# Minibinder variants against PqqD

The target is the pyrroloquinoline quinone biosynthesis peptide chaperone PqqD from Alphaproteobacteria.

Target sequence: MTPATVPHLPRGVRLHHDRVRGTMVLLAPERALMLDEVGAAILGRVDGAAEVGQIAESLAQEYDAPLAEVSADVAEFLSDLARERLVDLHG

Starting binder: RAYLIFEGDGNWSEENILEFLEPLGEYIKTEEEFLEIMRILVGDDEIFEEYKEDFLKVYRKYRKEQQ

In silico complex, binder last:
Amino acid sequence: MTPATVPHLPRGVRLHHDRVRGTMVLLAPERALMLDEVGAAILGRVDGAAEVGQIAESLAQEYDAPLAEVSADVAEFLSDLARERLVDLHG
Amino acid sequence: RAYLIFEGDGNWSEENILEFLEPLGEYIKTEEEFLEIMRILVGDDEIFEEYKEDFLKVYRKYRKEQQ
């Protein structure tokens, strides 16, 4: 995975969220996963066009956090989901 | 982090639907929302349409018990 990698949600995988309660659920055939705040923030920026590096820069800016730490967290999170076939990684 | 809160076994019995609703039912506001989620969880539009009314019967029972 590189900063130029573009993540996207595979066909049949969807985010479901309730912004009033701050709850985000990742839905796929036969699986539902609860997302914590960081997971929801990352996946909310996954649109099939944004690069991993762009997602990390956006999050680092919004949360006023070090880019290097955010980049590692984003890469680890998306890699874990790709291993479970909940995210596809292109590039 | 993402935490698995429901994993199906390919069967959509009343028991399995209620097991799904245990962690998620409080976040579902309408029958339409429930059906959207079930379509995704079933993963096959033909199967979903075949059992759609049965799913709704279980959901309505669940909602009645929440009153």
């Amino acid at each position: 995975m590189t900063p130029a990698t573009v993540p996207h949600l595979p066909r049949g995988v969807r985010l479901h969220h309730d912004r009033v309660r701050g709850t985000m659920v990742l839905l796929a055939p036969e699986r539902a996963l609860m997302l914590d705040e960081v997971g929801a923030a990352i996946l909310g920026r996954v649109d099939g066009a944004a690069e991993v590096g762009q997602i990390a820069e956006s999050l680092a800016q919004e949360y006023d956090a070090p880019l290097a730490e955010v980049s590692a967290d984003v890469a680890e999170f998306l890699s874990d989901l790709a291993r479970e076939r909940l995210v596809d990684l292109h590039g | 982090r993402a935490y698995l809160i429901f994993e199906g076994d390919g069967n959509w019995s009343e028991e399995n639907i209620l097991e799904f609703l245990e962690p998620l039912g409080e976040y579902i506001k309408t029958e339409e929302e429930f059906l959207e989620i079930m379509r995704i969880l079933v993963g096959d539009d033909e199967i979903f349409e075949e059992y759609k009314e049965d799913f709704l019967k279980v959901y309505r029972k669940y909602r009645k018990e929440q009153q």

All structures and binding changes here are computed predictions, not lab measurements.

## The second helix

The first variant is I40T. Binder I40, in the second helix, packs against target R14, L27 and A28. This mutation tends to leave predicted binding alone, so the starting design remains the current lead. Threonine keeps L27 and A28 but stops packing on R14, which suggests that this contact is dispensable.

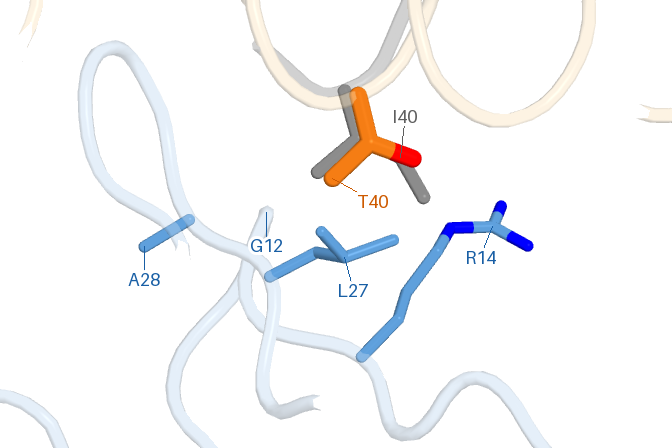
I40T near target R14, L27 and A28, with the old side chain in gray, the new one in orange and target residues in blue. Dashes in these pictures mark polar contacts in a single prediction; the text counts only contacts that most of the models share.

Next door, binder L41 makes a backbone hydrogen bond with target E30 and rests against R31. For the L41Y variant, we'd expect weaker binding than the current lead's. No reliable bound arrangement emerges, so contacts cannot explain the loss, though the ring may be too bulky here.

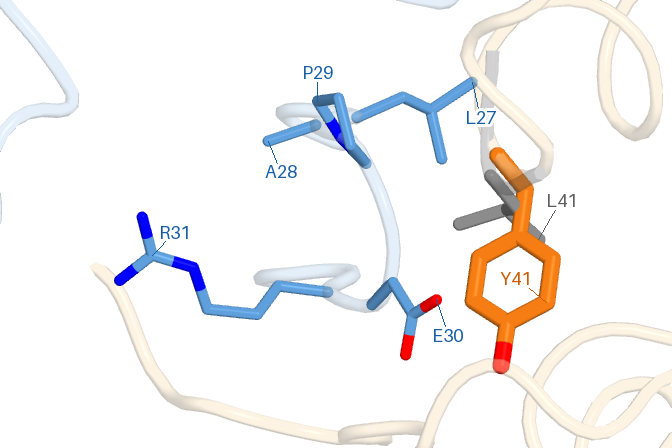
L41Y beside target residues L27 through R31.

## The central loop and the strand

Binder Y27 lies in a loop, touching target R21 and T23. Once Y27M is in the sequence, predicted affinity is much higher, and this variant becomes the current lead. Methionine packs against target H16 and D18 instead, with a backbone hydrogen bond to R19, and binder K29 now reaches R19 too. The flexible side chain probably lets the loop settle where the rigid ring could not.

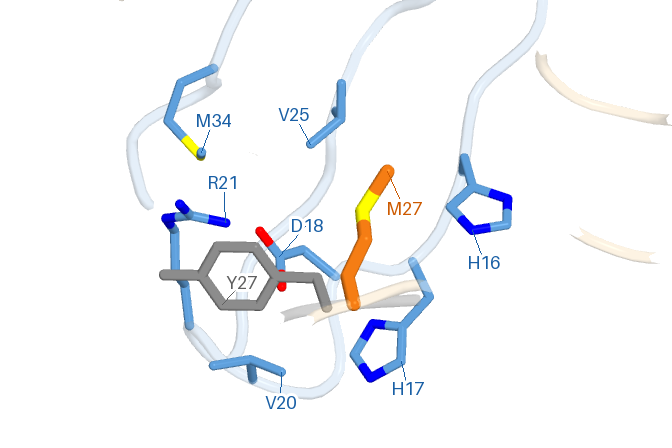
Y27M with target H16, D18, R21 and V25.

E7Y changes a residue of the binder's strand that only grazes target E30 and R31. It is a large predicted loss for binding. Tyrosine packs on R31, and binder A2, M27 and L41 gain contacts, while binder K29 leaves target R19. These shifts do not clearly explain the drop, but giving up a negative charge near R31 may contribute.

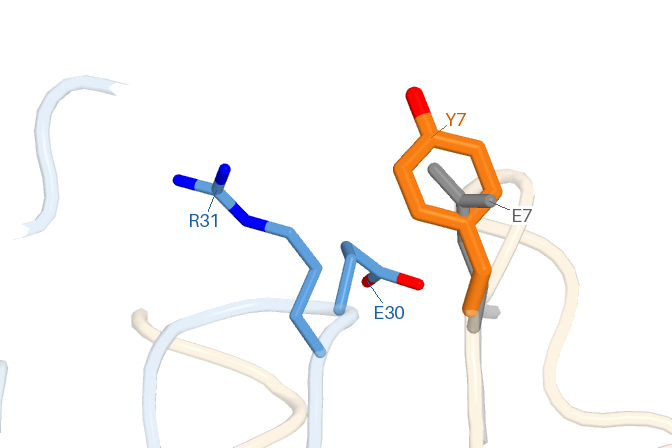
E7Y beside target E30 and R31.

Y3F, L4Y and I40E arrive together. Binder Y3 pairs its backbone with target M34, L4 packs on R31 and L33, and I40 lies against R14, L27 and A28. With all three in the binder, predicted binding is far poorer than the current lead's, and the placement on the target becomes uncertain. Crowding at position 4 or a charge against the nonpolar L27 and A28 could be responsible, but the effects cannot be separated.

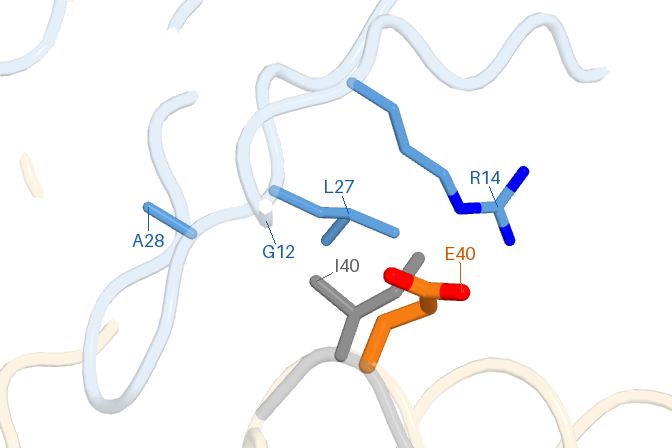
I40E, one of three mutations, with target R14, L27 and A28.

Binder K29 rests against target R19, putting two positive charges close together. Consider K29E, which tends to improve predicted binding and joins Y27M in the current lead. Glutamate keeps the packing and forms a salt bridge with R19, while binder L24 picks up target V25. Turning repulsion into attraction is the likely reason.

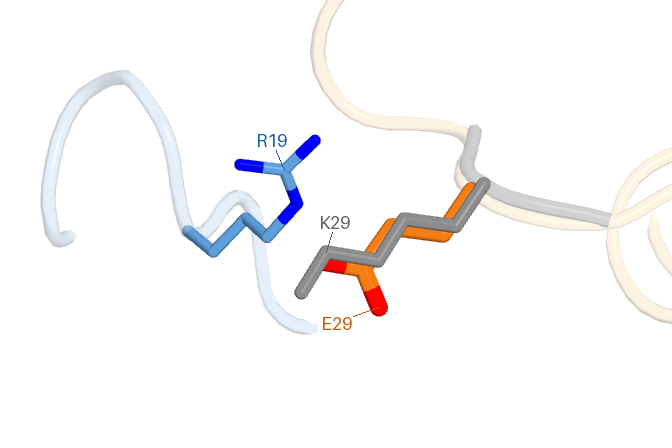
K29E beside target R19.

## The N-terminal end and its partners

Binder R1 hydrogen-bonds through its backbone to target D36 and, in the current lead, forms a salt bridge with E76. For the R1L variant, we'd expect weaker binding. Leucine keeps the backbone pairing and packs on target V38 and F77, but the salt bridge and one hydrogen bond to D36 disappear. Nonpolar contact apparently does not repay the lost charge in this acidic neighborhood.

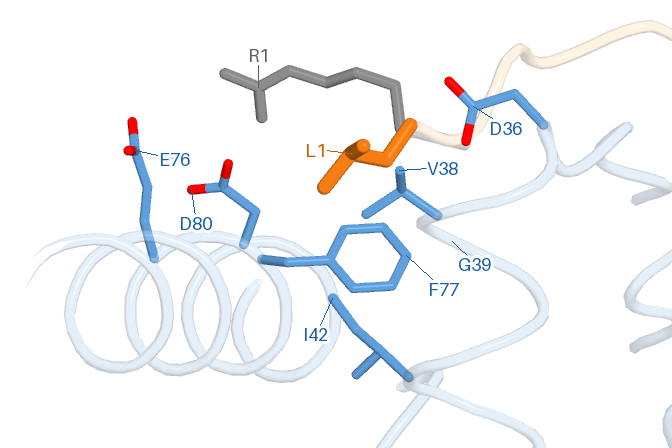
R1L among target D36, V38, E76 and F77.

Binder I5 pairs its backbone with target A32 and packs against A32, L33 and M34. Once I5Y is in the sequence, computed affinity is much lower. Tyrosine keeps the pairing, adds packing and a hydrogen bond with target R21, and loses L33. Binder L24 also leaves target V25. The large ring may push neighboring parts of the interface out of place despite its new contacts.

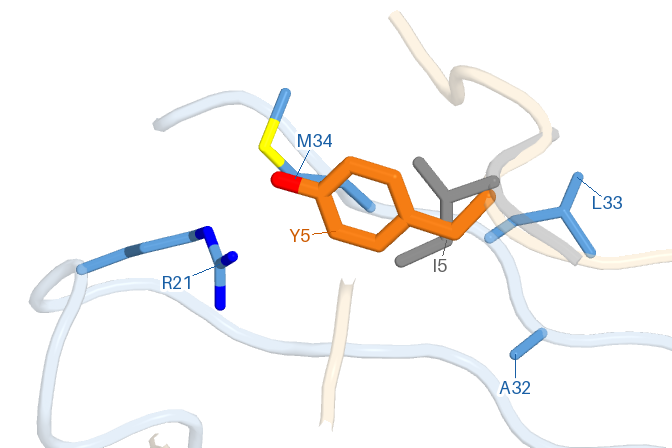
I5Y with target R21, A32, L33 and M34.

The next variant combines Y3K, E19R and I40T. Binder Y3 pairs its backbone with target M34, E19 in the first helix has no lasting target contact, and I40 packs on target R14, L27 and A28. The set is a predicted gain for binding, and all three mutations enter the current lead.

K3 keeps the backbone pairing, and the binder's new R19 still makes no lasting contact. T40 retains target L27 and A28 and hydrogen-bonds to R14, as does the backbone of binder E36. Binder R1 gives up a hydrogen bond to target D36 but gains a salt bridge with D73 and packing on F77. These polar contacts may help, yet no single mutation can take the credit, and I40T alone was neutral in the starting design.

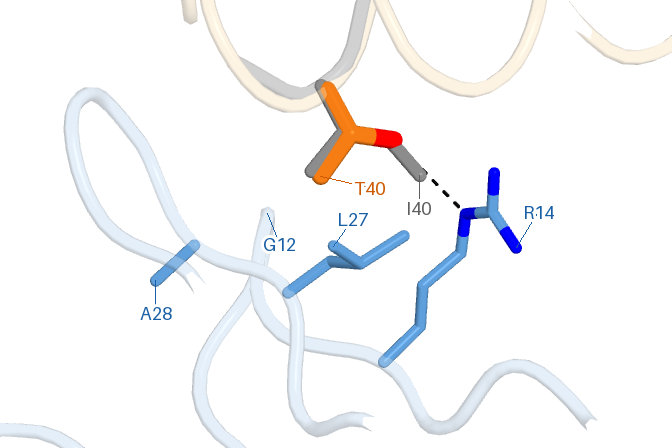
I40T, made alongside Y3K and E19R, with target R14, L27 and A28.

## Around target residues E30 to M34

L4M, F6W and M27L come as a group. Binder L4 packs on target R31 and L33, F6 touches E30 and pairs its backbone with A32, and M27 lies against H16 and D18. This trio in the binder likely makes it a much poorer binder than the current lead. M4 keeps both contacts, and W6 spreads onto target R31 and A32. The new leucine holds D18 but trades packing on H16 for a backbone hydrogen bond. Binder W12 loses its hold on target E30, perhaps displaced by the larger W6, though no mutation is isolated.

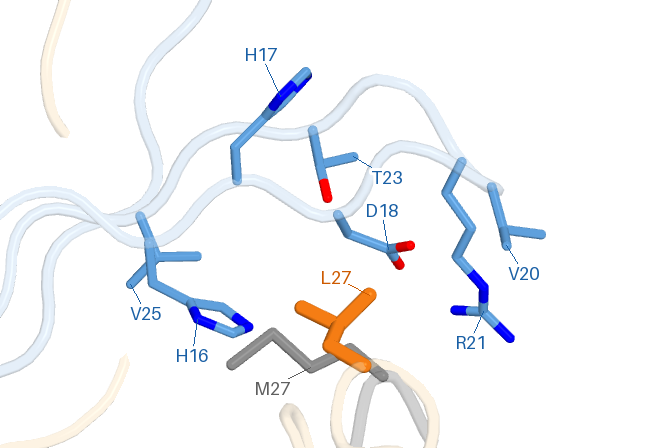
M27L, one of three mutations, with target H16, D18 and V25.

Consider I5N, D9N and E26L together. Binder I5 packs on target A32, L33 and M34, the backbone of D9 hydrogen-bonds to E30, and E26 just brushes V20 and R21. The combination sharply worsens predicted binding and leaves no dependable bound structure. A polar asparagine on the nonpolar patch under position 5 is a plausible cause, but the other two mutations may matter as well.

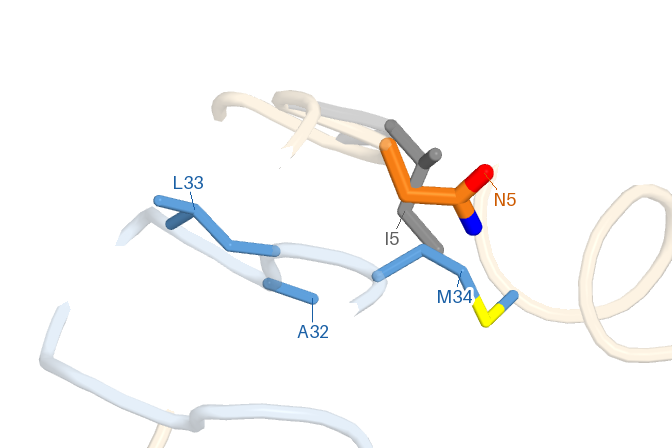
I5N, one of three mutations, over target A32, L33 and M34.

Binder W12, in the loop after the strand, both packs against target E30 and hydrogen-bonds to it. For the W12F variant, we'd expect much weaker binding than the current lead's. Phenylalanine keeps the packing but loses the hydrogen bond, and binder L24 slips off target V25. Tryptophan's ring NH, which phenylalanine lacks, probably helps anchor E30.

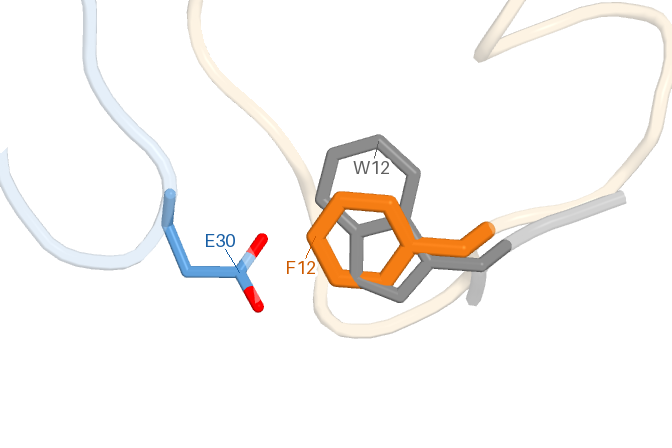
W12F beside target E30.

I5V shortens the binder side chain that covers target A32, L33 and M34. Once it is in the sequence, predicted affinity is about the same, and the current lead keeps isoleucine. Valine packs only on A32 but preserves the backbone pairing. A small, strand-friendly nonpolar residue seems sufficient.

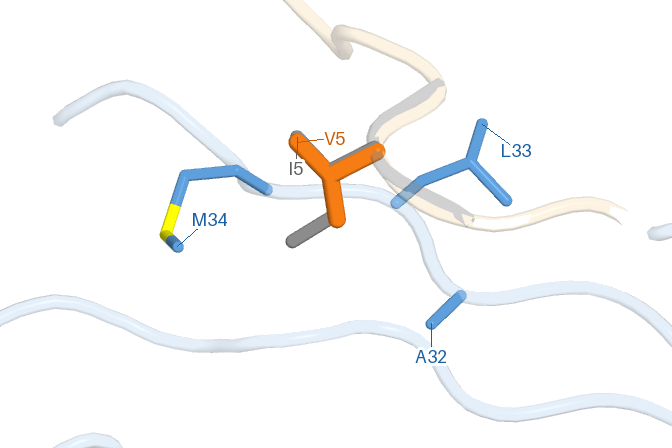
I5V over target A32, L33 and M34.

F6H replaces the binder ring that rests on target E30, at a position whose backbone pairs with A32. It is a large predicted loss for binding. Histidine maintains the pairing but no longer packs on E30, and binder L24 loses target V25. The smaller, more polar ring may fill this space too poorly to support the nearby loops.

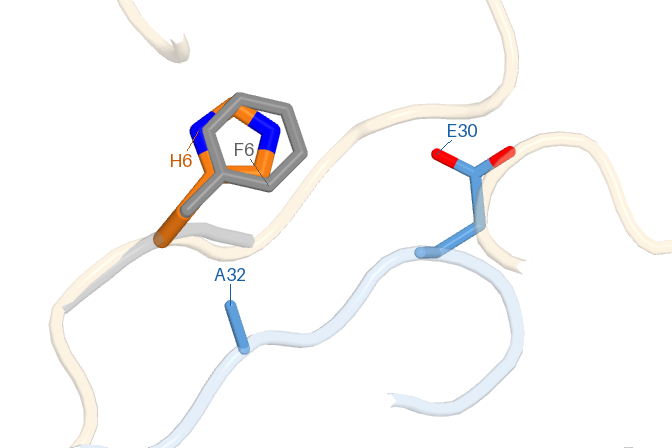
F6H with target E30 and A32.

In the current lead, binder L41 contacts the target only through a backbone hydrogen bond with E30. With L41H in the binder, predicted binding is far poorer. Histidine keeps that bond and packs on E30 itself, while binder F6 and W12 both lose their packing there and L24 moves from target V25 to A32. As with tyrosine, a ring at position 41 seems to disturb the fit around E30.

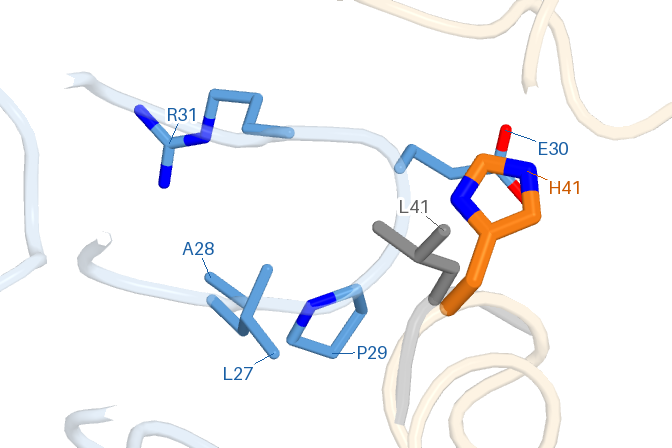
L41H beside target residues L27 through R31.

Consider I5M, again at the binder position that covers target A32, L33 and M34. It tends to leave predicted binding alone and is not carried forward. Methionine keeps the backbone pairing and packs only on M34, so this site appears to accept various aliphatic shapes. Binder L24 loses target V25 here too, suggesting that this contact alone does not explain the earlier drops.

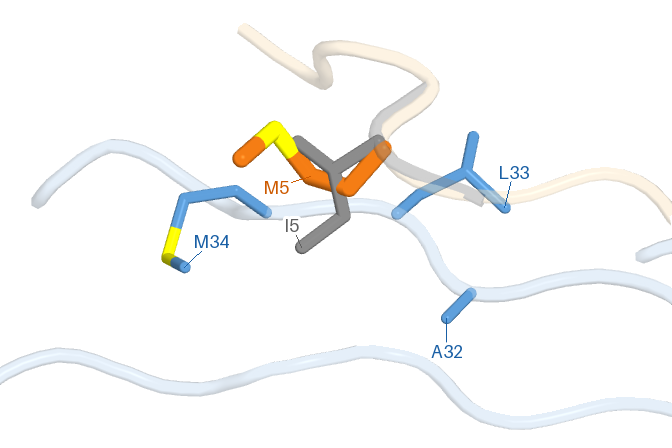
I5M over target A32, L33 and M34.

## The resulting design

The best design carries Y3K, E19R, Y27M, K29E and I40T. It is predicted to bind far better than the starting design, with a confidently modelled interface.

Final binder: RAKLIFEGDGNWSEENILRFLEPLGEMIETEEEFLEIMRTLVGDDEIFEEYKEDFLKVYRKYRKEQQ

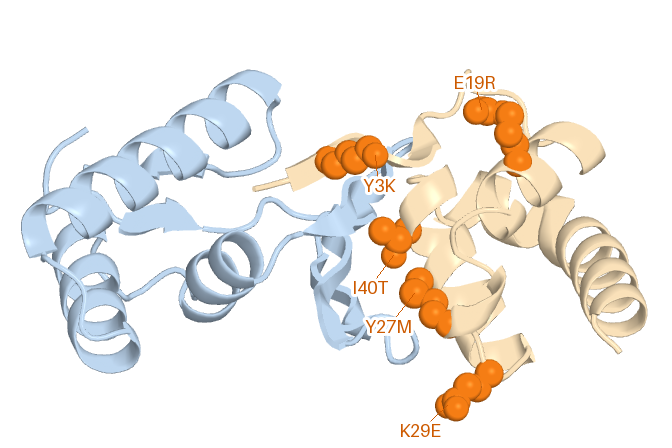
The final complex, with the target in pale blue, the binder in pale orange and the changed side chains as orange spheres.

## What PqqD wants from a binder

The predictions favor a binder strand whose backbone pairs with target E30, A32, M34 and D36, using positions 8, 5 and 6, 3, and 1 respectively. Position 5 suits an aliphatic side chain such as isoleucine, valine or methionine. Target E30 is a focal point, held by the backbones of binder residues 8 to 10 and 41, phenylalanine at 6 and a hydrogen-bonding tryptophan at 12, with leucine preferred at 41.

Elsewhere they favor methionine at binder position 27 against target H16 and D18, glutamate at 29 opposite R19, and arginine at 1 near the acidic D73 and E76. Position 40 accepts isoleucine or threonine over target L27 and A28. Binder L4, E33 and I37 also contribute contacts, though none is varied alone.

The predictions disfavor tyrosine at binder positions 5, 7 and 27, rings at 41, histidine at 6, losing the hydrogen bond donor at 12, and a positive charge facing target R19. Added contacts are no guarantee of better predicted binding, especially when they displace existing ones.